Designing a nanobody against antigen 84

The surface that this nanobody covers on antigen 84 from Pseudoclavibacter is made of helices and loops, where hydrophobic side chains lie among glutamines and charged residues. All structures and binding outcomes here come from computation, and none has been measured.

Target sequence: MRHRRFNVRSEDVRTKRFNALKFDGCYDVREVDQFLDQAAAALEGHENGEPDQAQIVTAHEVEAVKFTSRVYERGYSAQEVDVFLEELATALGSYESETGAEGVADA

Starting nanobody sequence: QVQLVESGGGLVQAGGTLKLSCAASGSIFDIIRMAWYRQAPGKQRELVASIFITGIQVYADSVKGRFTISKDNAENTLYLRMNSLKPEDTAVYYCKAIINVNGKFKGYWGQGTQVTVSS

Modelled complex:
Amino acid sequence: MRHRRFNVRSEDVRTKRFNALKFDGCYDVREVDQFLDQAAAALEGHENGEPDQAQIVTAHEVEAVKFTSRVYERGYSAQEVDVFLEELATALGSYESETGAEGVADA
Amino acid sequence: QVQLVESGGGLVQAGGTLKLSCAASGSIFDIIRMAWYRQAPGKQRELVASIFITGIQVYADSVKGRFTISKDNAENTLYLRMNSLKPEDTAVYYCKAIINVNGKFKGYWGQGTQVTVSS
Repeated sequence: MRHRRFNVRSEDVRTKRFNALKFDGCYDVREVDQFLDQAAAALEGHENGEPDQAQIVTAHEVEAVKFTSRVYERGYSAQEVDVFLEELATALGSYESETGAEGVADA
Repeated sequence: QVQLVESGGGLVQAGGTLKLSCAASGSIFDIIRMAWYRQAPGKQRELVASIFITGIQVYADSVKGRFTISKDNAENTLYLRMNSLKPEDTAVYYCKAIINVNGKFKGYWGQGTQVTVSS
């Protein structure tokens, strides 16, 4: 059972849809979209063995990110985004544990 | 291609303040994120603070409340204001920029600036 847990892949991030809400409990769409584009690229870097690309977003950054809450405009469901961020951080963390690459300089 | 030049490092007593700068040049319009990292002797390079093009900021737990990252977009310069410095903050501080080039993301590093905090 534990080995059957599937990690989020770059394509899953690129195709993820969030419900749009008004008035309460939502995040700025532009901030979420831009962050997830970078996270997808990082996952793709891990999947393809491209260490420079893989390091552009780390699990720590996913765990620590704070998006602007939207009150007067439509935004993505914060609950749905937060759940997905936990899955994303798990996937990134799994790759990083295999390589020990978090924070490694390319210089 | 991006070139990054750090400055502002030096020797300071514990409790002191420093402000680091990182001037970016080259393909600066493709930068989507910048960050400060640091590396103490015998340790791996670690994230200190990151700022995304959206304005989102991320901080390492060890520096929250003491350090502030900011970016001047007109001058393409990244800053790190470090208050309440501790000897454990002693390290070489590196600037990093993430560039989006035709859908490919690349990281570029500066050469680093030394920060030494005496007790």

Residues are numbered sequentially along each chain, without an antibody numbering scheme. Every mutation is in the nanobody, whose binding loops are CDR1, CDR2 and CDR3. Each trial is compared with the parent, the best design up to that point. The starting design, which has no reliable modelled pose, is the first parent.

1. What does I98S do in CDR3? Result: Predicted binding is greatly improved, and this variant becomes the parent. The nanobody now has a credible pose, in which S98 only grazes target I56. So slight a contact does not explain the gain. Removing a branched side chain may help this version of the loop settle against the target, but there is no reliable earlier pose for comparison.

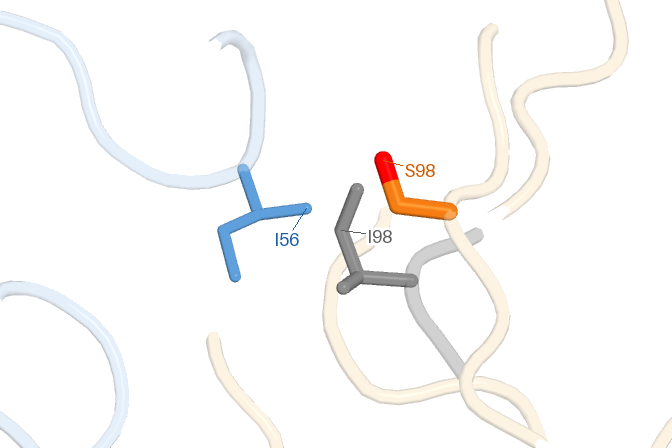
I98S near target I56, with the old side chain in gray, the new one in orange and target residues in blue. Here and below, any dashes link polar atoms that lie close in one sampled model; the text follows the consensus of the predictions, so the two can differ.

2. How does I56L+G107V fare? Result: The modelled interaction gets much weaker, and the parent stays. In the parent, the nanobody's I56 in CDR2 rests against target E31, V65 and F67, while G107 in CDR3 just reaches target D52. The variant has no dependable pose, so its contacts cannot be read and neither mutation can be singled out.

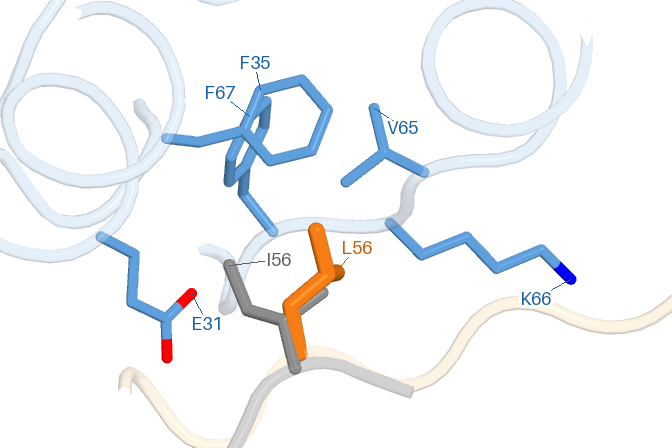
I56L, laid onto the parent's pose, with target E31, F35, V65, K66 and F67.

3. What follows from I32N+R33Q+F52Y? Result: The combination is predicted to be very damaging and is dropped. In CDR1, I32 lies against target Q38 and I56, whereas the polar N32 only brushes target Q34 and Q38. R33 touches target I56 and forms a salt bridge with target E61, but neutral Q33 offers just a hydrogen bond to E61. In CDR2, Y52 keeps the contacts of F52 with target F35, Q38 and E61, and adds a hydrogen bond to E61.

The pose shifts, making some new contacts and breaking the hydrogen bond from nanobody K96 to target Q55. The added hydrogen bonds may be poor compensation for lost charge pairing and hydrophobic contact, though the three effects cannot be separated.

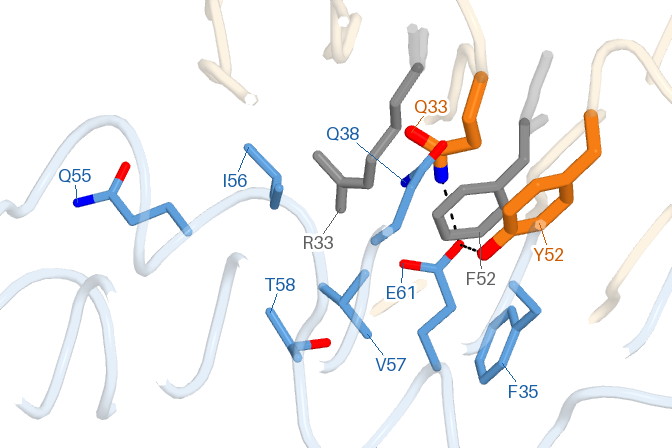
F52Y and R33Q with target F35, Q38, I56 and E61 among the surrounding residues.

4. What happens with I32Y alone? Result: Predicted binding is reduced, so I32 stays. The tyrosine still meets target Q38 but loses target I56, and nanobody F105 parts from target Q53. Nanobody T54 gains contact with target E31, and nanobody K104 forms a salt bridge with target E50, without making up the difference. A large, flat ring probably fits beside target I56 less well than an aliphatic side chain.

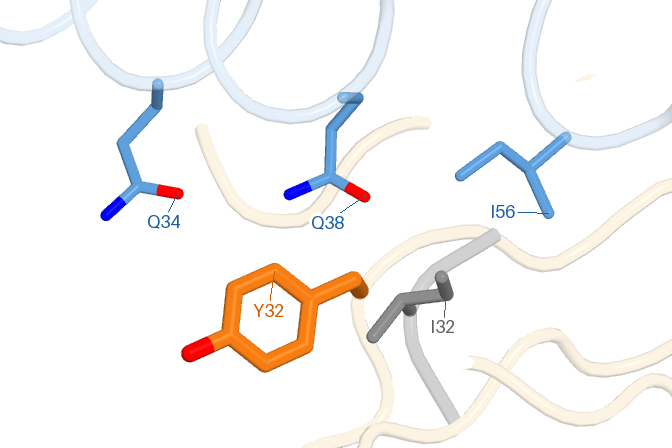
I32Y with target Q34, Q38 and I56.

5. What is the effect of G107V by itself? Result: The modelled interaction gets weaker, and the parent is retained. Glycine hardly reaches target D52, whereas valine sits against both D52 and Q55. Elsewhere, however, nanobody I32 loses target Q38. In this parent, the added bulk in CDR3 may tilt the nanobody at the expense of CDR1.

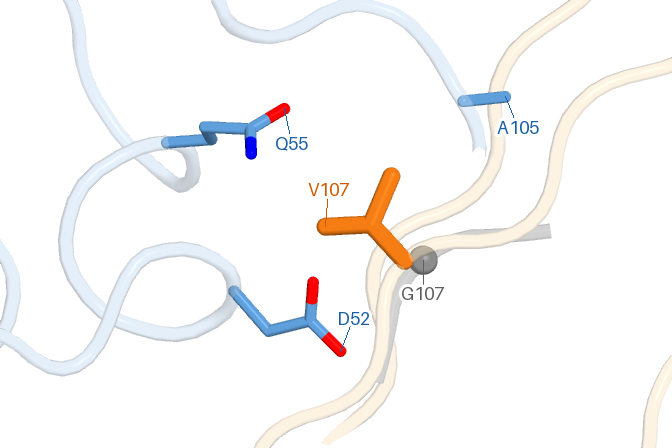
G107V with target D52, Q55 and A105.

6. How does F52R+V58I+G107E compare with the parent? Result: Predicted binding is sharply reduced, no credible pose remains, and the mutations are discarded. In the parent, F52 covers target F35, Q38 and E61, V58 touches target E61, and G107 is near target D52. Putting a charge against the F35 ring, or a glutamate beside an aspartate, could be costly, but the trial isolates neither.

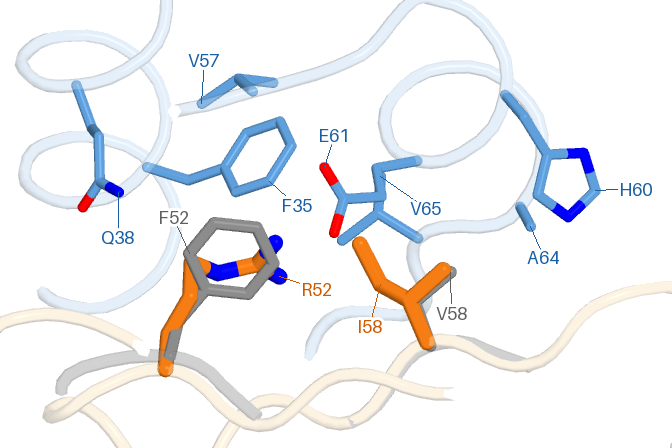
F52R and V58I, laid onto the parent's pose, with target residues including F35, Q38, E61, A64 and V65.

7. What does R33K+Q57E do? Result: The pair is predicted to be damaging and is not kept. K33 preserves the arginine's salt bridge to target E61 and its contact with target I56, and adds hydrogen bonds to the backbone of target Q55 and I56. Nanobody position 57, in CDR2, has no lasting target contact as either residue. The visible cost is that nanobody I32 leaves target Q38, and it is unclear which mutation is responsible.

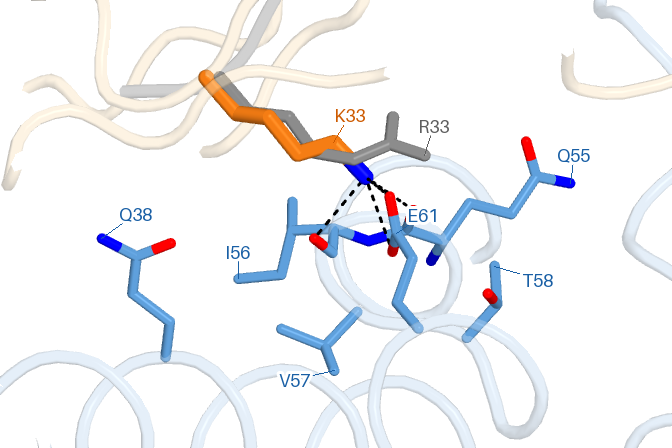
R33K with target Q55, I56, E61 and their neighbours.

8. What about R33H? Result: The modelled interaction gets weaker, so R33 remains. Histidine hydrogen-bonds to target E61, but the salt bridge and the contact with target I56 disappear. Nanobody I32 also loses target I56, although S98 moves against it, and the hydrogen bond from nanobody K96 switches to the backbone of target Q55. Histidine is shorter than arginine and mostly uncharged, which suggests that this site prefers a long, positive side chain.

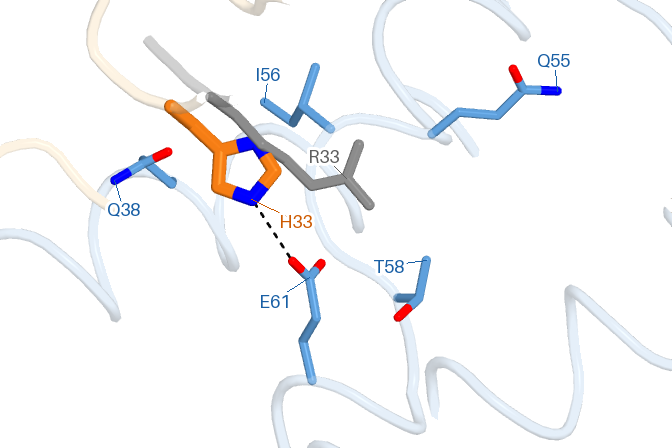
R33H with target Q38, Q55, I56, T58 and E61.

9. How does F105S in CDR3 fare? Result: Predicted binding is greatly reduced, and F105 stays. The phenylalanine lies across target A41, Q53 and I56. Serine still touches Q53 and I56 and hydrogen-bonds to Q53 through both backbone and side chain, but it loses A41. Hydrogen bonds to an exposed glutamine compete with water, and they probably cannot replace the nonpolar surface removed.

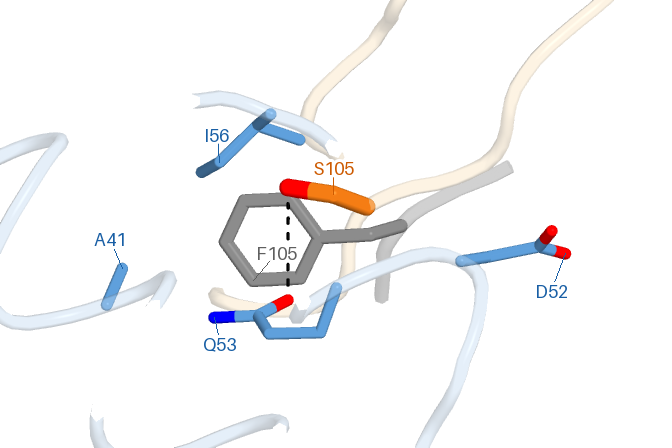
F105S with target A41, D52, Q53 and I56.

10. And F105P? Result: Proline is predicted to be tolerated, with no clear gain, so the parent stands. Like serine, it keeps contact with target Q53 and I56 and loses A41. Neither the A41 contact nor an aromatic ring therefore seems essential. Proline's nonpolar ring may cover enough of this patch, and its rigidity may help hold the loop.

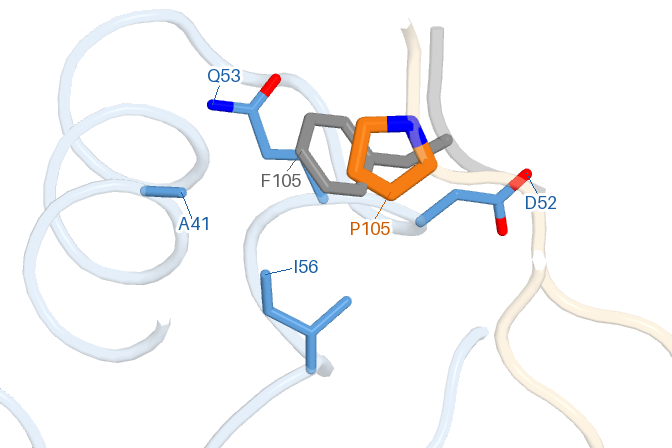
F105P with target A41, D52, Q53 and I56.

11. What comes of I32L+R33K+S98I? Result: Predicted binding is improved, and all three mutations pass into the new parent. L32 keeps the contact with target I56 and now meets target Q38 through a backbone hydrogen bond. K33 retains the salt bridge to target E61, lies against E61 and I56, and hydrogen-bonds to the backbone of target Q55 and I56. The restored I98 sits against target Q55 and I56, where serine made only a glancing contact with I56.

The nanobody's framework adjusts too: Y37 and R45 reach target G103 and V104, L47 moves from target E61 to H60, and Y59 loses a backbone hydrogen bond to H60. No single mutation can take the credit. Since removing I98 helps in trial 1, its value seems to depend on the residues around it.

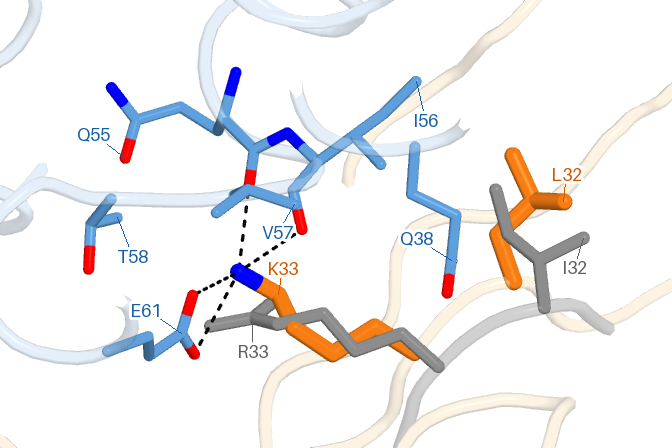
R33K and I32L with target residues including Q38, Q55, I56 and E61.

12. What does G107V do in this parent? Result: Predicted binding is essentially unchanged, and the mutation is not adopted. G107 already makes a backbone hydrogen bond to target D52. Valine keeps it and adds side-chain contact with D52 and Q55, while nanobody K33 loses contact with target I56 and nanobody S50 with target E61. Gains and losses appear to cancel, unlike in trial 5.

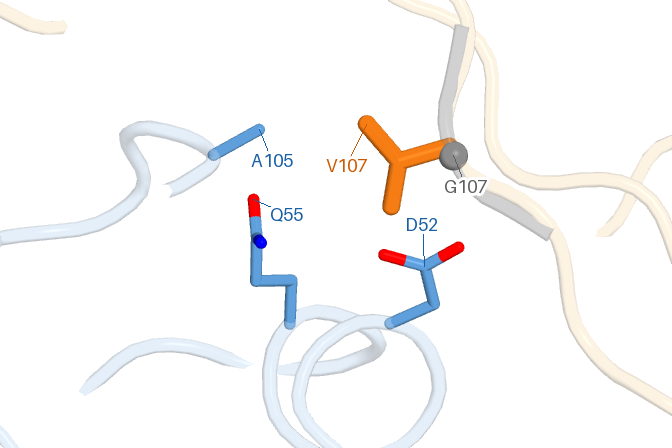
G107V with target D52, Q55 and A105.

13. How does I56L+G107V fare on the same parent? Result: The modelled interaction gets stronger, and this variant becomes the parent. The nanobody's I56 touches target E31, F35 and F67, whereas L56 settles against target F35 and V65, both hydrophobic. V107 behaves as in trial 12, and nanobody K96 gains contact with target Q55. L32 loses its hydrogen bond to target Q38, and K33 its side-chain contact with target I56.

Because valine alone makes no clear difference, the gain probably comes from leucine, alone or together with valine. The same pair is predicted to be very damaging in trial 2, so its effect depends on the changes made in trial 11.

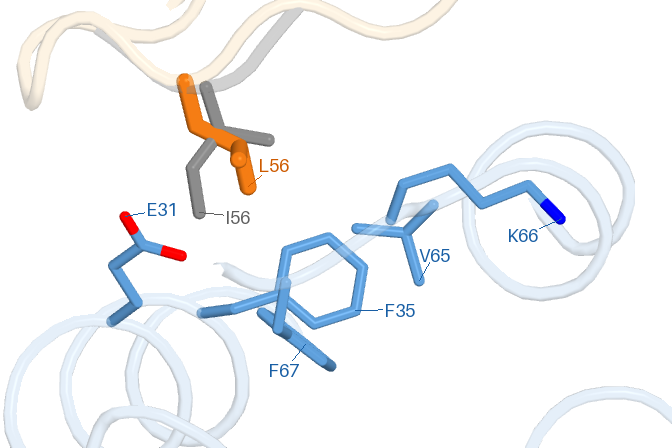
I56L with target E31, F35, V65, K66 and F67.

14. What is the effect of F52L+F105W? Result: The pair is predicted to be highly damaging, and both phenylalanines stay. F52 spans target F35, Q38, V57 and E61, but leucine reaches only F35. W105 gives up target Q53 and I56 and merely skims D52. Nanobody L56 also slides from target F35 to E31 and F67, while nanobody I53 meets target Q38. Leucine may be too small for its site and tryptophan too large for its own, but their shares of the loss are unknown.

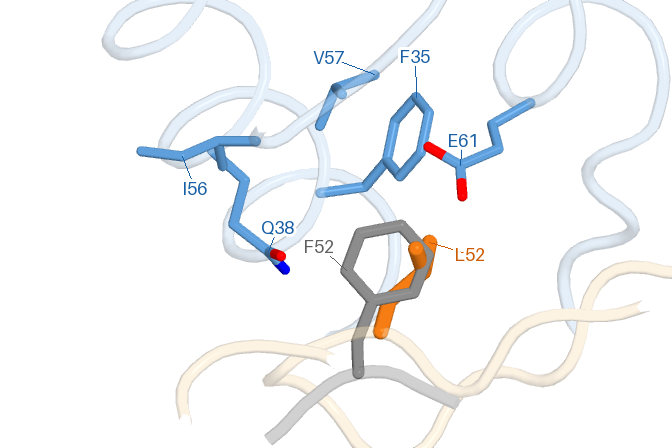
F52L with target F35, Q38, I56, V57 and E61.

15. What happens with L56S? Result: Predicted binding is strongly reduced, so L56 is kept. Leucine rests against target F35 and V65, whereas serine makes no persistent contact with the target. With no other contact changing, the likely cause is the loss of hydrophobic cover over this patch.

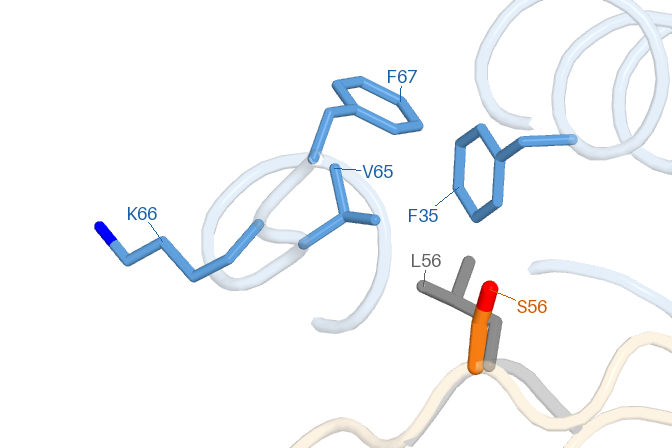
L56S with target F35, V65, K66 and F67.

16. What does L32V+F105L+V107L do? Result: The modelled interaction gets far weaker, and the parent stays. The shorter V32 only skirts target Q38 and I56, loosening leucine's hold on I56. L105 keeps target I56 but loses Q53. L107 makes the same contacts with target D52 and Q55 as valine, although nanobody K96 no longer lies against Q55. All three replacements are hydrophobic, so shape probably matters, but none is tested alone.

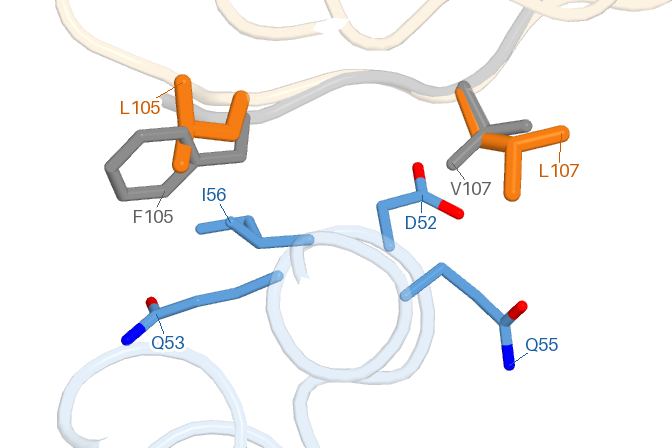
F105L and V107L with target D52, Q53, Q55 and I56.

The best design overall comes from trial 13. It differs from the start by I32L+R33K+I56L+G107V, with position 98 back at isoleucine. Its modelled interface is reliable, and its predicted binding is greatly improved over the start.

Final nanobody sequence: QVQLVESGGGLVQAGGTLKLSCAASGSIFDILKMAWYRQAPGKQRELVASIFITGLQVYADSVKGRFTISKDNAENTLYLRMNSLKPEDTAVYYCKAIINVNGKFKVYWGQGTQVTVSS

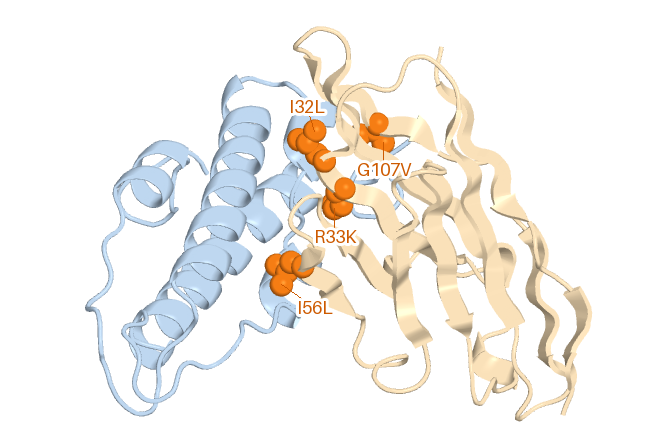
The final complex, with the target in pale blue, the nanobody in pale orange and the side chains that differ from the start as orange spheres.

The predictions favor a binder that surrounds target I56 with nonpolar side chains, here L32, I98 and F105, with proline tolerated at 105 in an earlier parent. They favor a long, positive side chain at nanobody position 33 to pair with target E61, and K33 also reaches the backbone of target Q55 and I56. Around target F35, they favor a hydrophobic side chain at nanobody position 56, leucine in the final design, and phenylalanine at 52, although F52 is only ever replaced alongside other mutations. Nanobody K96 and V107 complete the interface at target Q55 and D52, with the benefit of valine unproven on its own.

The predictions argue against serine at nanobody positions 56 and 105, tyrosine at 32, and giving up the charge at 33. Extra hydrogen bonds do not appear to repay the loss of well-fitted nonpolar contact. At positions 56, 98 and 107, the favored residue seems to depend on the rest of the design, so a mutation rejected in one parent can be worth trying in another.